Scientist: The target is the tRNA threonylcarbamoyladenosine biosynthesis protein TsaE, from Chrysiogenaceae.

Target sequence: MTTEIKVTTSSEDDTFSLGETIASRIPGPIIIGLKGQLGAGKTTLVKGIARGLGIDPDTVTSPTYSIAQHYEASPHSLCHCDLYRLHSEDDFYHSGIDEMLEDAIAVVEWPEMLPAAITTSSAYGEITLSAISEHERLVSLRLPFWAEGQELPAGE

Starting minibinder: MIIVEFDIKFSEDANIAEVLEKILEFIKKIYEESGDEPRLFFKLRSKDRSITLRFIDLKPENRKKLEEFLEELKKKGEIKEIKISEKKQ

Folding the sequences together gives this model.
Amino acid sequence: MTTEIKVTTSSEDDTFSLGETIASRIPGPIIIGLKGQLGAGKTTLVKGIARGLGIDPDTVTSPTYSIAQHYEASPHSLCHCDLYRLHSEDDFYHSGIDEMLEDAIAVVEWPEMLPAAITTSSAYGEITLSAISEHERLVSLRLPFWAEGQELPAGE
Amino acid sequence: MIIVEFDIKFSEDANIAEVLEKILEFIKKIYEESGDEPRLFFKLRSKDRSITLRFIDLKPENRKKLEEFLEELKKKGEIKEIKISEKKQ
């Protein structure tokens, strides 16, 4: 059972810190669907997750011209991909996304393309970012490793 | 379908994030000029200071432009090795 937790971030730095906190609680390989409009802070959140996994956030890029990005790390690598940009079954087979999903922490944009078998599994979570104002974001977390009532570290 | 991989080693004194940004911005530029979208996937191995760029159906004209750009980075000392491999499916 996964409950929704809502967090408001007041700045890009707050969104980055939320990503670091999420990463610190991830117990192992998982697929996290990431939703939000362009400019809602998705890349900033992924940079925070990367930092929390020991990956230099400056190497993390927007998936504008790459479909999937794999950042090697220990104990678990980070995969960041955008499923909307897969055009064919051949793309899927030759992308290596299936390999990435088995043994990494995967942040997947356009998760609506994922099979129901994945999105109903115990190793799936979802994050949605919505702009409230120029600097504020509402972040909805449905994460199987995060129970309702657990506090988020302030600003960290 | 043709798969082209560029295996690139970063120079030891280069900033990986800065060089990666240069490479990705160049790829963005050549695809904006051609009106195509890149079918690009990459794997960054920061501990090994290397990256693999994997393209599906990279057009020869874009491959040539990218090869020339990477050789320029090599001459400037930002990357030290480039290995290109190709597979037909």

Colleague: All structures and effects here come from comparing computed models, not from measurements.

Scientist: With the starting binder as the reference, what do A17S and L20V do?

Colleague: They are predicted to be strongly deleterious. Binder Ser17 rests on target Asp58 and Thr59 as the alanine did, but Val20, on the same helix, loses the leucine's contact with Thr59, perhaps because it is shorter. Binder Arg39 also loses its salt bridge to target Asp91.

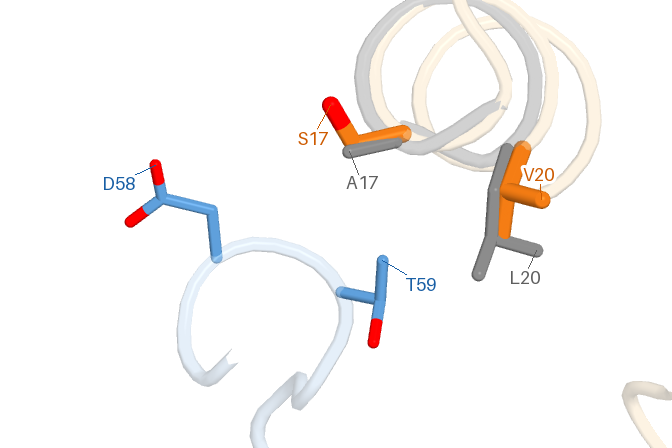
A17S and L20V beside target Asp58 and Thr59, with old side chains gray, new ones orange and target residues blue. Here and below, any dashes link polar atoms that lie close in one sampled model; the description keeps to bonds found in a majority of the models.

Scientist: What about L20K with R39Y?

Colleague: That pair is predicted to be beneficial and becomes the reference. Where leucine only packed, binder Lys20 hydrogen-bonds to target Thr61 and the Thr59 backbone. In a binder loop, Tyr39 replaces the salt bridge to target Asp91 with a hydrogen bond, lies against Ile67 and Leu86, and bonds to the Arg85 backbone. Binder Glu37 gains a salt bridge to that arginine. Either mutation could account for the gain.

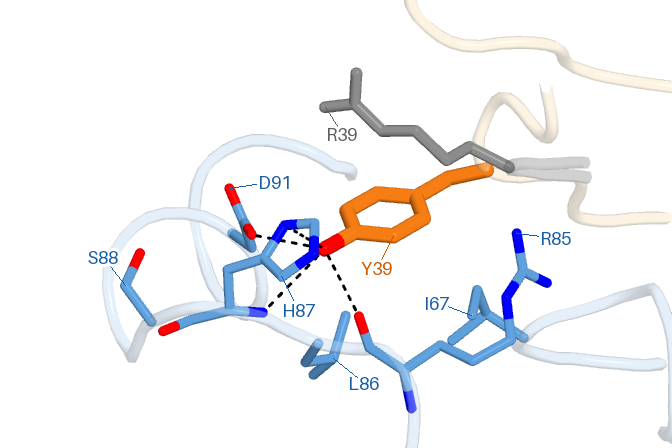
R39Y among target Ile67, Arg85, Leu86 and Asp91.

Scientist: And A17K, F42Y and L44K together?

Colleague: This mutant is predicted to be strongly deleterious. In the reference, binder Ala17 touches target Asp58 and Thr59, while Phe42 and Leu44, on the binder's second strand, pair with the target backbone. The mutant cannot be placed reliably, so there are no new contacts to explain the result.

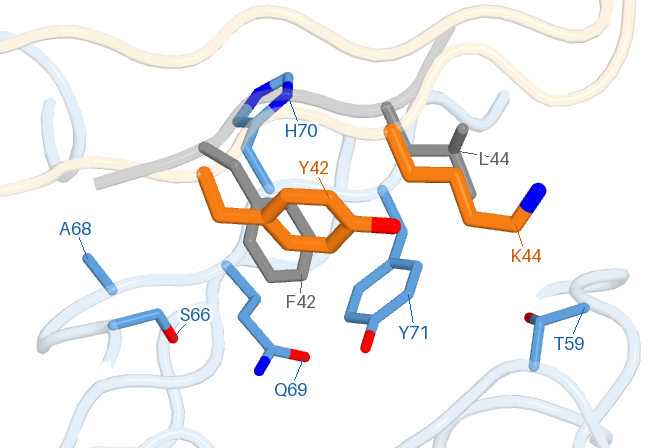
F42Y and L44K with target Thr59, Gln69, His70 and Tyr71.

Scientist: How do S11A and Y31L fare?

Colleague: They are predicted to be deleterious. Binder loop position 11 makes no lasting target contact either way, and helix residue Leu31 meets target Tyr65 as the tyrosine did. The cost may be indirect, since binder Glu37 loses its salt bridge to target Arg85, and binder Tyr39 its bond to target Asp91.

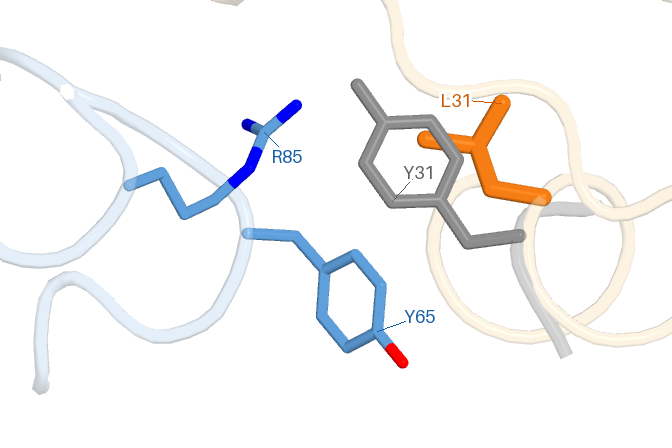
Y31L near target Tyr65 and Arg85.

Scientist: What happens with E21I and L40Q?

Colleague: The effect is predicted to be strongly deleterious. Binder Ile21 gives the helix a new contact with target Thr61. On the second strand, however, Gln40 loses the leucine's backbone pairing with target Ile67 and bonds to the Tyr65 backbone instead. Binder Glu37 also lets go of target Arg85, suggesting that this end of the strand is disturbed.

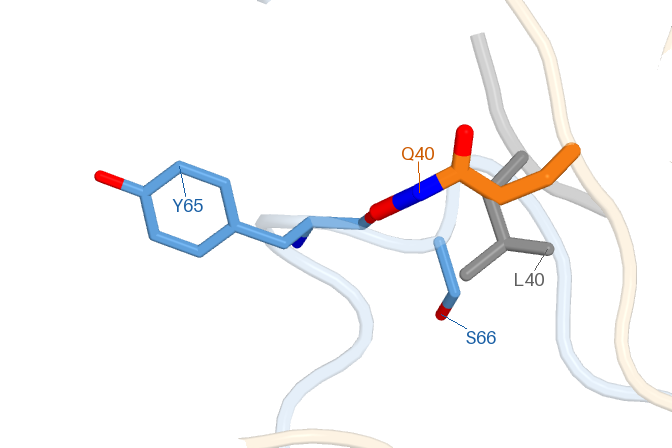
L40Q beside target Tyr65 and Ser66.

Scientist: And L40F with K43V?

Colleague: This pair is predicted to be deleterious, though the contacts do not show why. Binder Phe40 keeps the leucine's interactions and adds target Tyr65, while Val43 lies against target His70 just as the lysine did.

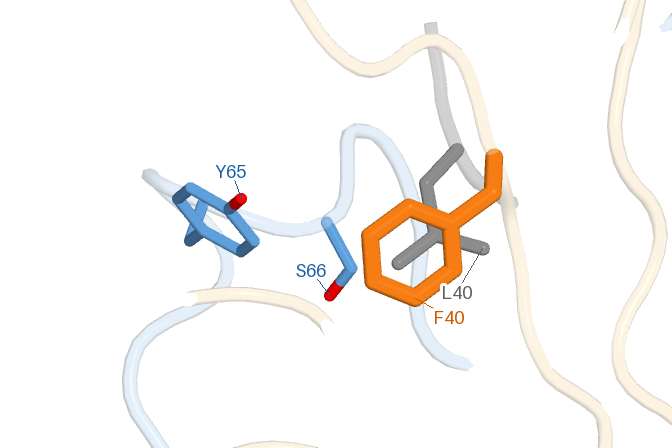
L40F beside target Tyr65 and Ser66.

Scientist: What do M1F, K28S and L40K do?

Colleague: Together they are predicted to be strongly deleterious. Binder Phe1 loses the methionine's faint touch on target His94, and Ser28 stays on target Tyr65. Lys40 gives up target Ser66 and Ile67 and only grazes Asp91. The whole binder shifts, possibly because a charge is poorly tolerated at position 40.

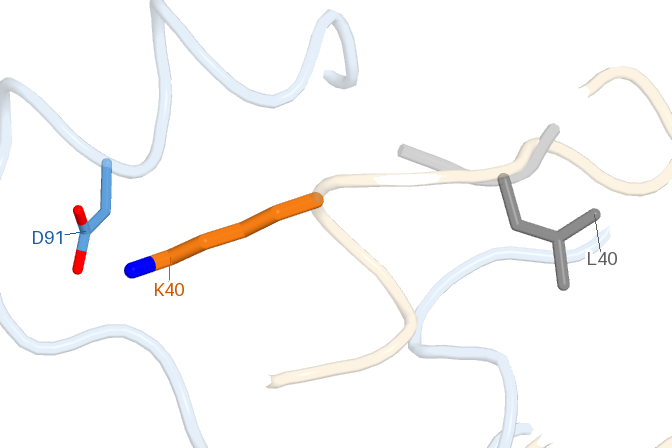
L40K near target Asp91, with the old binder laid onto the new pose.

Scientist: How about L24E, F41R and K43F?

Colleague: These are predicted to be beneficial, and all carry into the new reference. Binder Leu24 hardly reached target Thr61, whereas Glu24 hydrogen-bonds to it and to Gln69. On the strand, Arg41 trades some of the phenylalanine's packing for bonds to the backbone of target Ser95 and Gly96. Phe43 keeps target His70 and adds Met100, a suitably nonpolar partner for a ring. Their contributions cannot be separated.

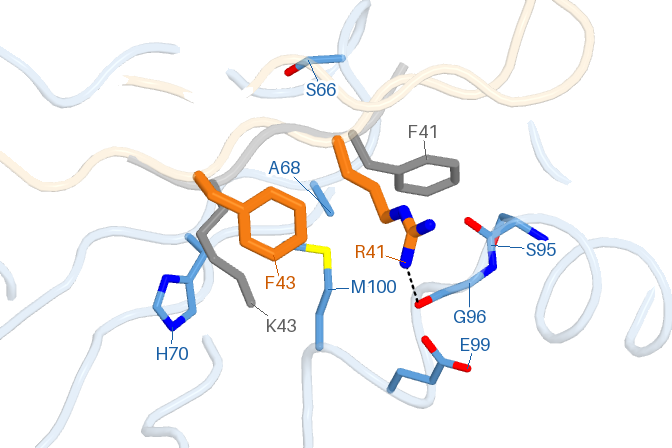
F41R and K43F with target His70, Ser95, Gly96 and Met100.

Scientist: What follows from V4T and F42I?

Colleague: The mutant is predicted to be beneficial and takes over as the reference. Binder position 4, on the first strand, stays off the target. Ile42, like the phenylalanine, touches target Ser66 and Gln69 and pairs with the Ala68 and His70 backbone. These contacts leave the gain unexplained, although isoleucine's preference for strands might help.

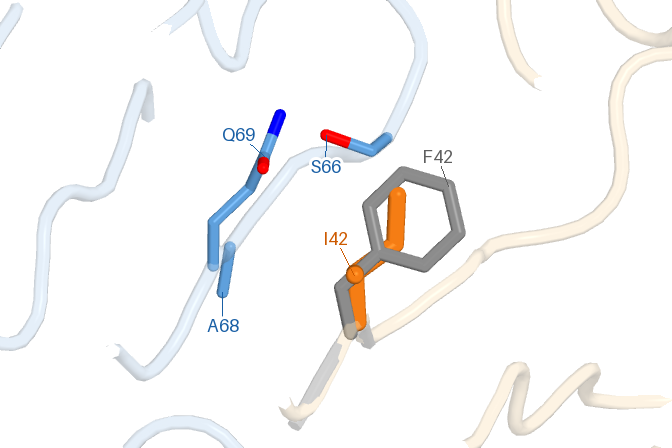
F42I beside target Ser66, Ala68 and Gln69.

Scientist: And A17P, E24L and L44G?

Colleague: That combination is predicted to be strongly deleterious. Binder Pro17 keeps the alanine's contacts, but Leu24 cannot make the glutamate's hydrogen bonds to target Thr61 and Gln69. Gly44 retains the backbone pairing with no side chain left to cover target Thr59 and Tyr71. Both losses plausibly matter.

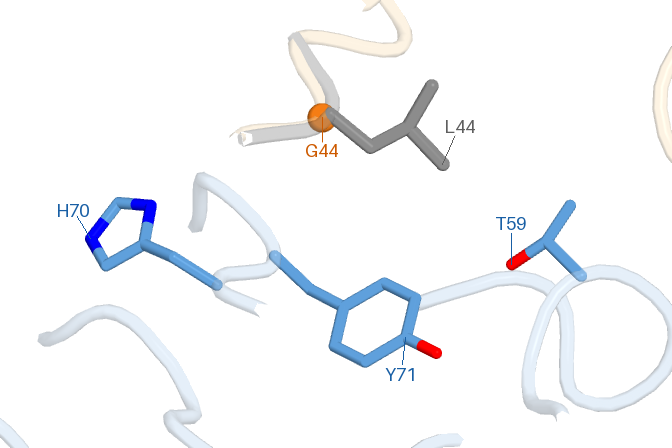
L44G near target Thr59, His70 and Tyr71.

Scientist: What about K20L with L44K?

Colleague: The swap is predicted to be deleterious. Binder Leu20 loses the lysine's hydrogen bonds to target Thr59, Thr61 and Gln69. Lys44 picks up those partners, but the packing of binder positions 17 and 44 on Thr59 disappears. This patch seems to prefer lysine from the helix and leucine from the strand.

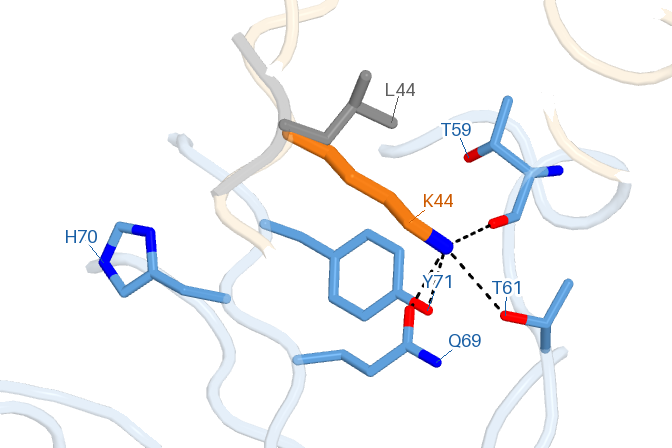
L44K among target Thr59, Thr61, Gln69 and Tyr71.

Scientist: How do M1F and K28R compare?

Colleague: They are predicted to be neutral, so the reference stands. Binder Phe1 sits more fully on target His94 than the methionine did, to no evident advantage. Arg28 preserves both the lysine's charge and its contact with target Tyr65.

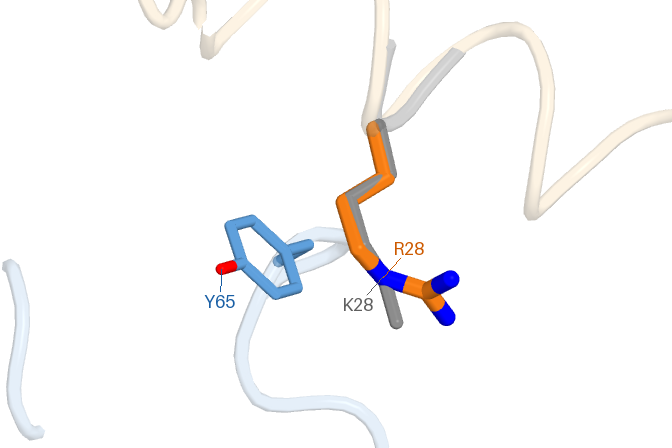
K28R beside target Tyr65.

Scientist: And E37R with L40N?

Colleague: This mutant is predicted to be strongly deleterious. Binder Arg37 keeps a backbone hydrogen bond to target Arg85, but puts a like charge where there was a salt bridge. Asn40 still touches target Ser66, yet loses the backbone pairing that Leu40 makes with it in the current reference. Either change could loosen this region.

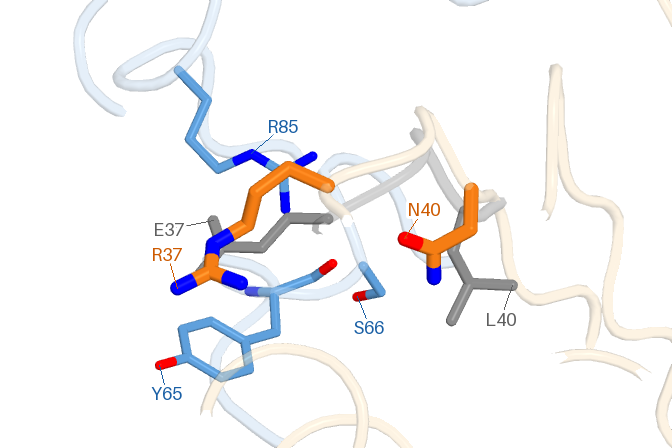
L40N and E37R with target Tyr65, Ser66 and Arg85.

Scientist: What do K20H and I42Q give?

Colleague: They are predicted to be deleterious. Binder Gln42 keeps the isoleucine's contacts and adds a hydrogen bond to target Ser66. His20, however, merely brushes target Thr59, Thr61 and Gln69, so losing the lysine's bonds there is a plausible cause.

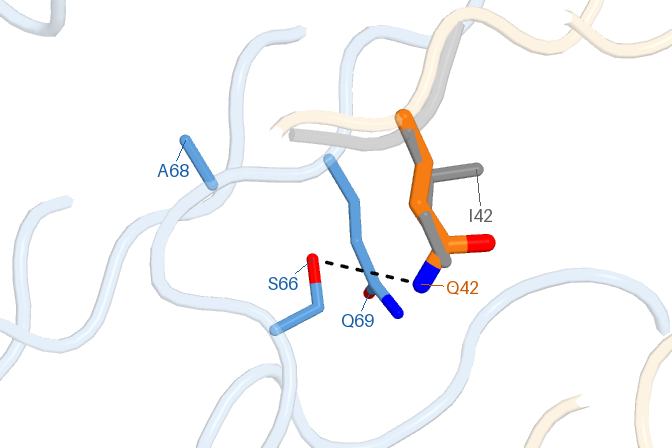
I42Q beside target Ser66, Ala68 and Gln69.

Scientist: How about L44S and I56L?

Colleague: The pair is predicted to be strongly deleterious. Binder Ser44 holds the backbone pairing and target Tyr71 but no longer reaches Thr59. On the binder's third strand, Leu56 exchanges target Ser95 for a glancing contact with His94. As with glycine and lysine at 44, lost packing on Thr59 may contribute.

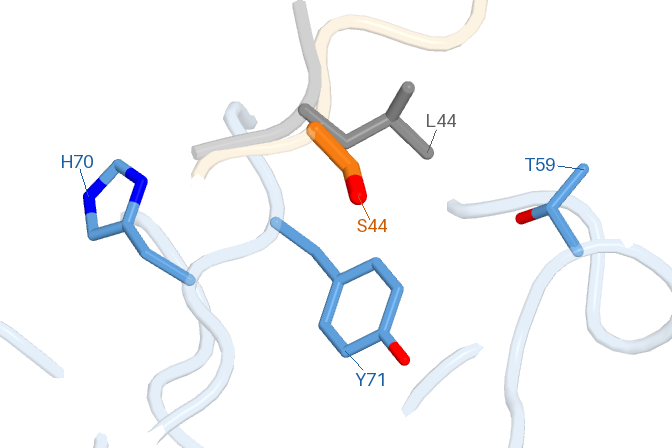
L44S near target Thr59, His70 and Tyr71.

Scientist: And E24G, K28Q and L40A?

Colleague: These mutations are predicted to be strongly deleterious. Binder Gln28 stays on target Tyr65, but Gly24 loses the bonds to target Thr61 and Gln69, and Ala40 no longer pairs with target Ser66. The smaller residues probably loosen both helix and strand.

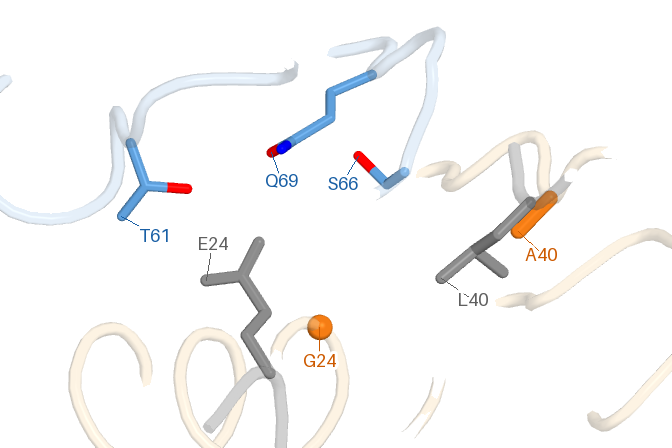
L40A and E24G with target Thr61, Ser66 and Gln69.

Scientist: Which design comes out best overall?

Colleague: The one carrying V4T, L20K, L24E, R39Y, F41R, F42I and K43F. It is predicted to be far better than the start, with a confidently modelled interface.

Final sequence: MIITEFDIKFSEDANIAEVKEKIEEFIKKIYEESGDEPYLRIFLRSKDRSITLRFIDLKPENRKKLEEFLEELKKKGEIKEIKISEKKQ

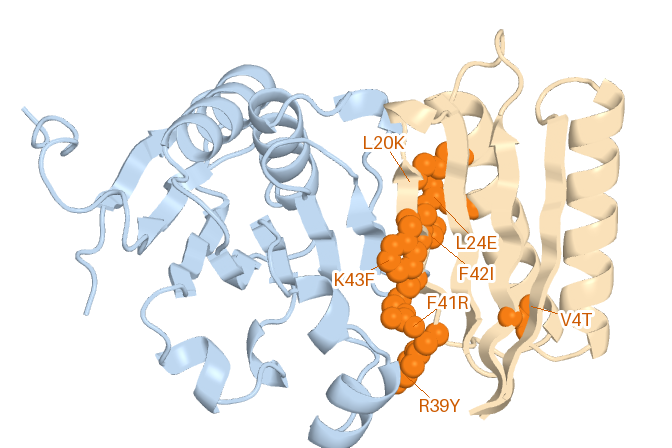
The final complex, with the target pale blue, the binder pale orange and side chains that differ from the start as orange spheres.

Scientist: So what does this target want from a binder?

Colleague: The predictions favor a strand, binder positions 40 to 44, that pairs with the target backbone from Ser66 to Glu72. Because the mutations come in groups, individual preferences are inferences. The favored strand has leucine at 40 and 44, isoleucine at 42, arginine at 41 bonding to the target's Ser95 and Gly96 backbone, and an aromatic ring at 43 against target His70 and Met100.

On the binder's helix, the models favor long polar side chains, Lys20 and Glu24, that hydrogen-bond to target Thr61 and Gln69. In its loop, they favor an acid at 37 facing target Arg85 and tyrosine at 39 against target Ile67 and Leu86.

They argue against shortening the side chains at binder positions 20 and 24 or making them nonpolar, reversing the charge at 37, and putting small or polar residues at 40 or 44. Every mutant that replaces either of those leucines is predicted to be deleterious, even when the backbone pairing survives.